# Minibinder interactions with a carbon-phosphorus lyase subunit

The target is a subunit, or possibly one domain of a subunit, of the carbon-phosphorus lyase complex, which bacteria use to break down phosphonates.

Target sequence: MALQAGFDQPIEQSQQAFRLILKALSEPGQTVTLPGGPAWGALNAASTAVLLTLADRETPLQLAAALKSEQVLTNIRFHTGAPLATHHAEIVLALFDAQLQAADLQALPHGSEISPELSASVVVQITALEGGPKRRLSGPGLEKPREISPQLPIALWDYLLERPQRFPLGLDIMLTCGERLLAIPRTTRVEEC

The starting design was a helical minibinder of 63 residues: MSKKKLILRFLRVFSSAPGDIAGELVKFFEKYTEEELIEKLEKYKDKTNDEIIDEFLKEIKKQ

Computed backbone of the complex, before any changes:
């Protein structure tokens, strides 16, 4: 059993991370740096911080196969208590990497018209927040359109450019790289530049 | 509902709100600690999204 640390100051750093995640969701495309902390196994530090901040016994998880090592699962159970989801409808948090496929997103709960909040929050850890194709973001939280250029899997760009679900259904996406996080919620329009 | 699940639900209510409302909610939440937000959210755990948004908009108008 390979236990790693959680936050050094769990209460204080969880509050800091919560505020930064809220800021990223409220200012889409704005990169935030989460409090320094562990990187469990193949999870980067930002993905680990999201779990430490937002996961508990009542937040069933889905993990991409490459992230689903014994080391990662042991630390998730010990530090958060979060179970793995046993069927797609119960998934609350989903964590993927650059191998993300369209079917992975399609299978997640996107909410309903009455209860759009019954959807998954999606973390996609990526190799770089710059150097990809330029895309333009607009919508709530953006006074002017914002350009971003993360290196995303094609399936994720396809999803973001043309979301298949009618608002308010959909997924909220958080991109992580190292200790950094950038969010693209369902309210954000993504366009080719 | 656990505190973390309540927080996640809230973030999704926020992200599924119409555009101008989402901006107002952002400014409102920057004022409060996580514990203060949890206390407010406990009052709304059994309400619909529309009811939650209406309650927060009322609070924003008072401030």

The site combines a hydrophobic helical face (target Phe18, Leu22, Leu25 and Leu54) with more polar stretches around Asp56, Glu117, Asp172 and Arg186. All structures and binding outcomes here are in silico predictions, not measurements. Each step added one or more mutations to the reference, meaning the best design up to that point, and was compared with it.

## The Phe18 face and nearby loops

Step 1 was E34K, a charge reversal in binder helix 3, where Glu34 lay against target Phe18. The variant scored below the starting design and was dropped. It could not be placed on the target with confidence, so there were no dependable contacts to explain the decline.

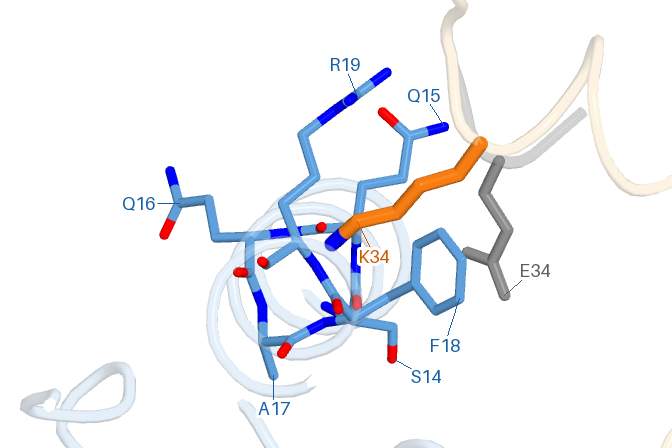
E34K overlaid on the earlier pose beside target Gln15, Phe18 and Arg19, with the old side chain gray, the new one orange and target residues blue. Here and below, any dashes link polar atoms that lie close in one sampled model; a bond that most other predictions lack is treated as absent in the text.

Step 2 introduced A22M in helix 2, at an alanine that touched target Pro140. Computed binding went up, and the variant became the reference. Met22 rested on target Leu25 and Ser26, while binder Leu11 lost its contact with Leu25. The long, flexible side chain probably covered a part of the hydrophobic face that alanine could not reach.

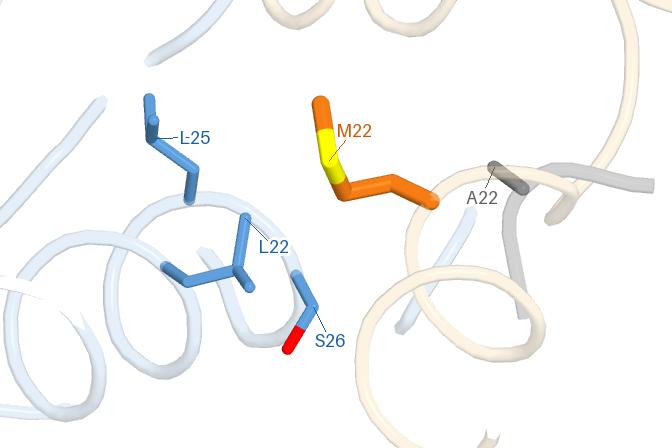
A22M with target Leu22, Leu25 and Ser26, the old binder overlaid on the new pose.

In step 3, A17L enlarged a binder loop residue that only grazed target Phe167 and Thr187. This design underperformed in silico and was set aside. Leucine made no firmer contact than alanine, and several others disappeared, including that of binder Ser16 with target Arg186. The extra bulk may have disturbed the end of helix 1 without burying any useful surface.

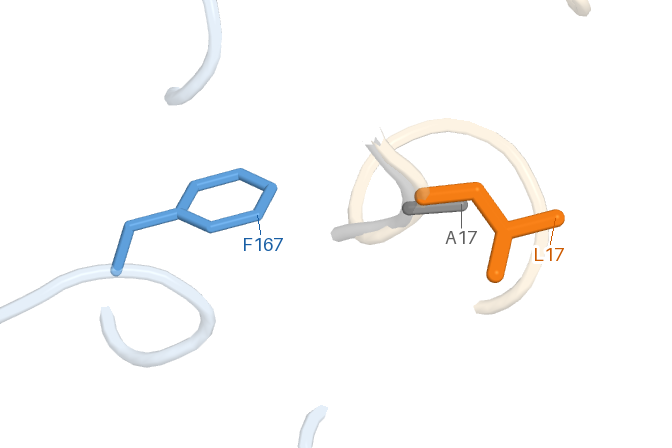
A17L beside target Phe167.

Step 4, F29V, replaced a helix 2 phenylalanine that was only brushing target Arg19. The result was a better predicted binder and took over as the reference. Val29 settled against target Phe18 and Leu22, suggesting that a compact hydrophobic group fitted this face more readily than the large ring.

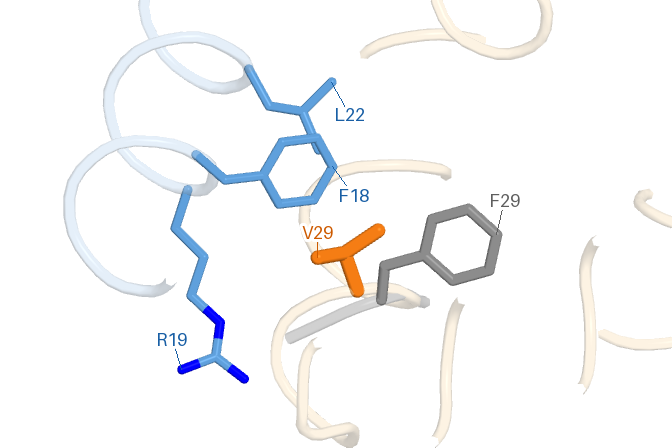
F29V with target Phe18, Arg19 and Leu22.

Step 5 made T33Q in the loop after helix 2, where Thr33 had marginal contact with target Gln15 and Arg19. Computed binding was essentially unchanged, and threonine stayed. Despite its longer reach, glutamine only skimmed the same residues, as might be expected at the edge of an interface.

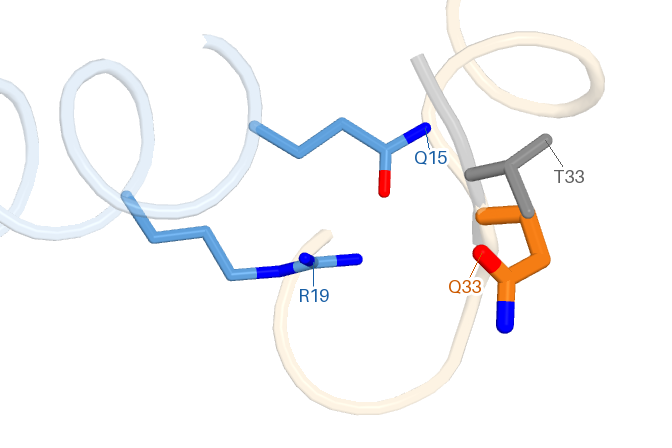
T33Q near target Gln15 and Arg19.

Step 6 returned to E34K, now on a reference carrying A22M and F29V, in which Glu34 hardly reached target Ser14 and Gln15. The variant scored about level with the reference and was not kept. Lys34 hydrogen-bonded to target Ser14 and the Thr53 backbone and leaned on Gln15 and Phe18, but binder Leu11 and Val29 both lost Phe18. Gains and losses may have cancelled. Set beside step 1, this suggested that the mutation's effect depended on the surrounding design.

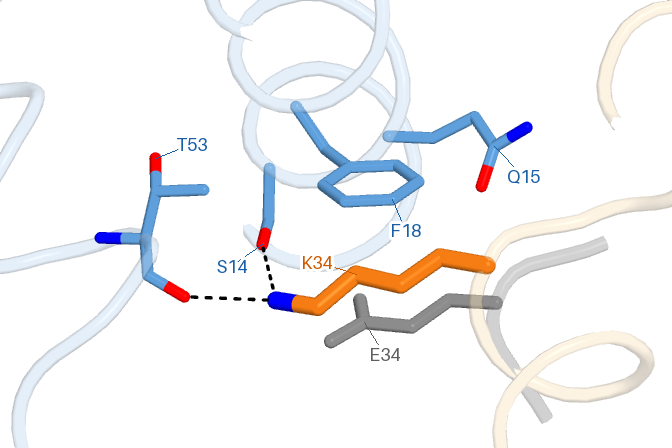
E34K with target Ser14, Gln15, Phe18 and Thr53.

## Helix 1, from Phe18 to Arg186

Step 7 combined I7L+R12K. Binder Ile7 sat on target Phe18, while Arg12 hydrogen-bonded to target Ser121 and the backbone of Glu117 and Ser119. The pair outperformed the reference in silico, and both mutations were carried forward. Leu7 stayed on Phe18, and Lys12 bonded to the backbone of target Val92 and Ser119 while lying against Glu117 and Ser121. Lysine's smaller charged tip may have suited this oxygen-rich pocket, or leucine may have favored the helix; neither was tested alone.

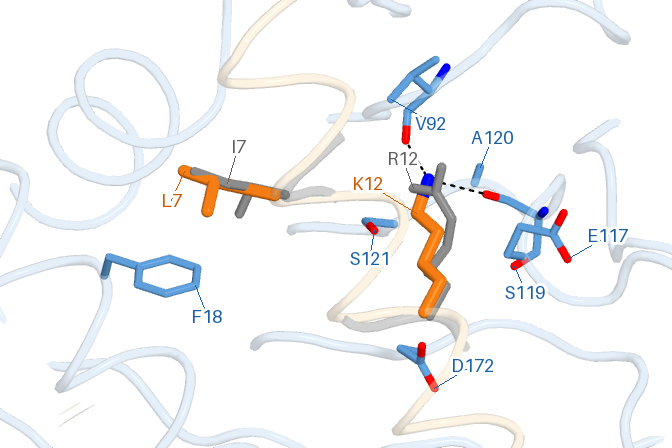
I7L+R12K with target Phe18, Val92, Glu117, Ser119, Ser121 and Asp172.

In step 8, L11F put an aromatic ring where binder Leu11 contacted target Phe18, Leu25 and Leu54. The variant was expected to be a weaker binder, so leucine remained. Phe11 kept those partners and added Leu22, so the contacts alone did not explain the result. One possibility is that the rigid ring fitted less comfortably in a space leucine already filled.

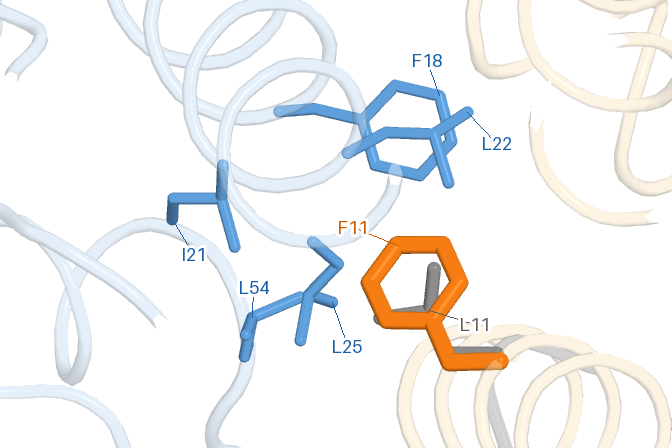
L11F among target Phe18, Ile21, Leu22, Leu25 and Leu54.

Step 9 was S15V, which removed a binder hydroxyl that hydrogen-bonded to target Asp172. Computed binding rose, making this the new reference. Val15 nestled against target Asp172 and Pro185, and binder Asp20 gained a hydrogen bond to the backbone of target Gly141. Filling the space beside the proline was probably worth more than serine's bond, which had to compete with water.

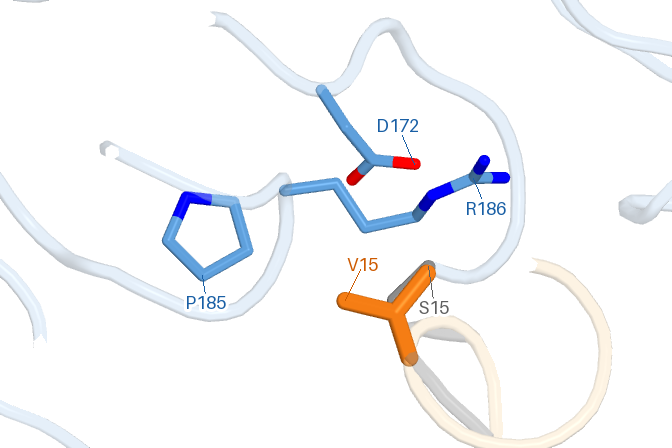
S15V with target Asp172, Pro185 and Arg186.

Step 10 placed an acid near the end of helix 1 with S16E, where serine touched target Pro116 and Arg186. The design performed much like the reference in silico and was not adopted. Glu16 formed a salt bridge with Arg186 and touched target Pro168, while binder Lys12 lost its bond to target Val92. That loss, or the cost of stripping water from the charges, may have offset the new pairing.

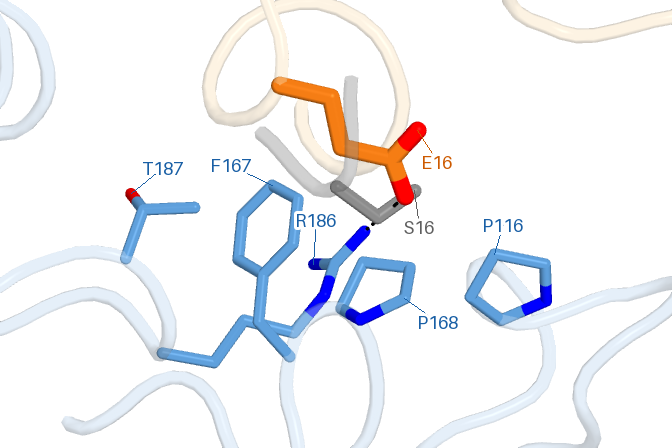
S16E with target Pro116, Pro168 and Arg186.

## Leu22 and the flanking contacts

Step 11, V26N, made a polar residue of the helix 2 valine that rested on target Leu22. It scored far below the reference and was discarded. Asn26 still touched Leu22, but binder Val29 lost target Phe18. An amide with no hydrogen-bond partner on the target was probably costly against leucine, and asparagine's low helix propensity may have added to the penalty.

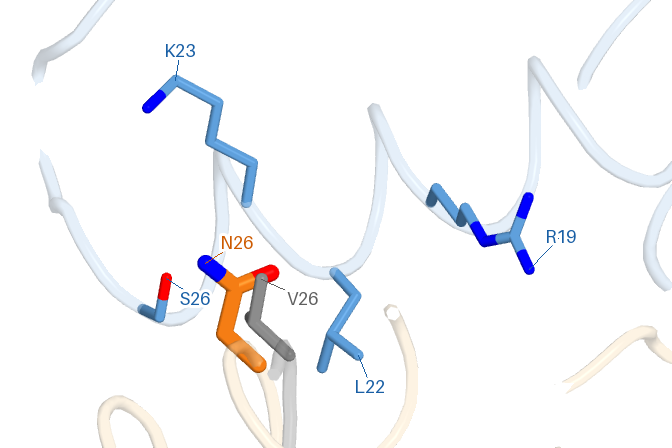
V26N with target Arg19, Leu22, Lys23 and Ser26.

Step 12 brought F14I+S16E+L25I+Y32L. In the reference, binder Phe14 had no consistent target contact, Ser16 touched target Pro116 and Arg186, binder Leu25 lay on target Leu22, and the Tyr32 backbone bonded to target Arg19. The combination was expected to be a stronger binder, and all four mutations entered the reference.

Ile14 now reached Leu22 as Ile25 let go of it, Glu16 again paired with Arg186, and Leu32 preserved the backbone bond. Since S16E alone had been neutral, the gain probably needed at least one of the other mutations, perhaps through repacking around Leu22, but none could be singled out.

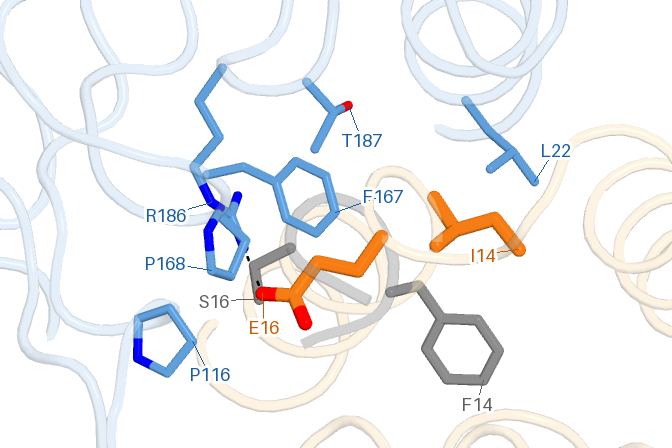
S16E and F14I with target Leu22, Pro116, Pro168 and Arg186.

Step 13 tested S2T+R9F+V15A+A17M. Binder Ser2 hydrogen-bonded to target Asp56 and Glu58, and Arg9 formed a salt bridge with Glu117. Val15 contacted target Leu25, Pro185 and, through its backbone, Thr187, while Ala17 grazed Pro140. Computed binding fell steeply, and the set was rejected.

The binder shifted on the target. Thr2 and Ala15 kept only faint contacts, Phe9 and Met17 had no lasting ones, and Lys12 lost its bonds to target Ser119, Ala120 and Ser121. Weakening several attachment points at once probably caused the shift, though their separate costs were unknown.

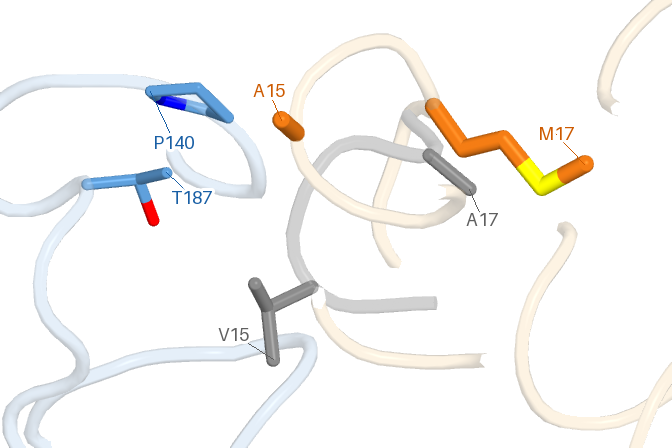
V15A and A17M near target Pro140 and Thr187, the old binder overlaid on the new pose.

## Glu117 and the rest of the binding surface

Step 14 introduced N49D in helix 4, where asparagine lay against target Glu117. The variant scored on a par with the reference, which was retained. Asp49 kept the contact despite bringing like charges together. Water or the nearby positive residues of the binder may have softened the repulsion.

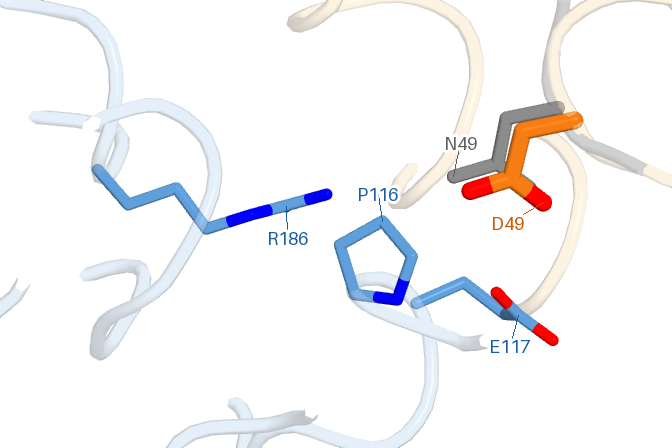
N49D with target Pro116, Glu117 and Arg186.

In step 15, V26F enlarged binder Val26, which by then only lightly touched target Leu22 and Ser26. Computed binding held steady, so valine was kept. Phe26 spread across target Leu22, Lys23 and Ser26 without a net benefit. Together with step 11, this suggested that hydrophobic character mattered more here than size.

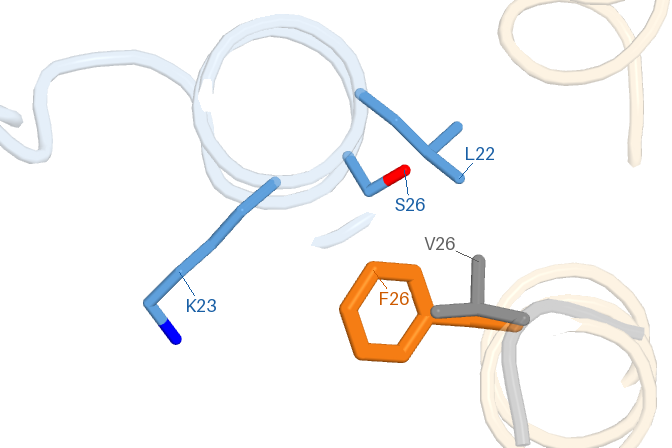
V26F with target Leu22, Lys23 and Ser26.

Step 16 altered helix 1 with K4S+K5H+L11M+K12E. Binder Lys4 bonded to the backbone of target Leu52 and Ala55, Lys5 contacted Glu58, and Leu11 sat on the hydrophobic face. Lys12 bonded to target Ser119, Ala120 and Ser121 and formed a salt bridge with Asp172. The variant was a poorer predicted binder and was not carried forward.

Ser4 found new bonds to target Leu54 and Asp56, His5 held Glu58, and Met11 exchanged Leu22 for Ile21. Glu12 paired with target Arg186 but gave up lysine's bonds in the pocket and sat near the like charge of Glu117. Binder Arg9 also lost its salt bridge, and Glu16 came away from Arg186. The charge reversal was a plausible cause, although it was not isolated.

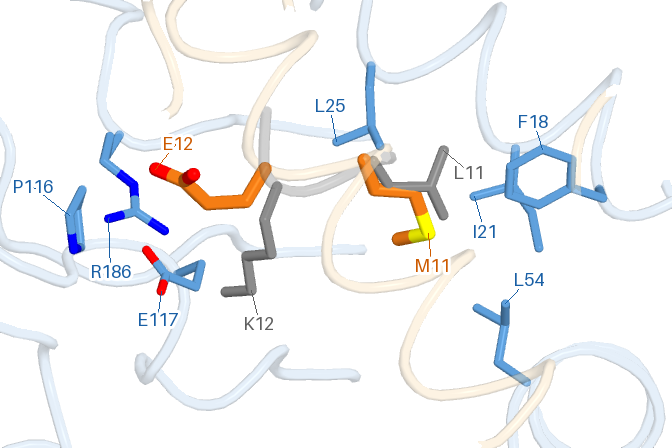
K12E and L11M with target Phe18, Ile21, Leu25, Leu54, Glu117 and Arg186.

## The interface as a whole

The best design was the one from step 12, carrying I7L+R12K+F14I+S15V+S16E+A22M+L25I+F29V+Y32L. It scored far above the start, with a confidently predicted interface.

Final sequence: MSKKKLLLRFLKVIVEAPGDIMGEIVKFVEKLTEEELIEKLEKYKDKTNDEIIDEFLKEIKKQ

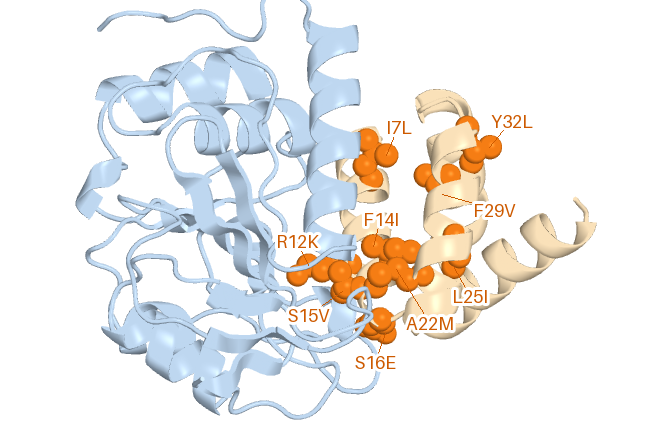
The final complex, with the target pale blue, the binder pale orange and side chains that differ from the start as orange spheres.

The predictions favored covering target Phe18, Leu22, Leu25 and Ser26 with well-fitted, mostly aliphatic side chains: binder Leu7, Leu11, Ile14 and Met22, supported by Phe10 and Leu37. Valine was preferred to serine at binder position 15, beside target Pro185, and to phenylalanine at 29. Position 26 accepted either of the hydrophobic residues tried.

Around that core, the favored design met acidic groups and backbone oxygens with positive side chains: binder Lys12 among target Ser119, Ser121 and Asp172, Arg9 at Glu117, and Lys4 and Lys5 along Leu52 to Glu58, where Ser2 added hydrogen bonds. Binder Glu16 complemented target Arg186 but brought no computed gain alone, and the mutations tried at binder positions 33, 34 and 49 offered none either.

The predictions argued against asparagine at binder position 26, phenylalanine at 11 and leucine at 17. Less directly, since these changes came in groups, they also disfavored an acid at 12, shrinking Val15 and removing the charge of Arg9.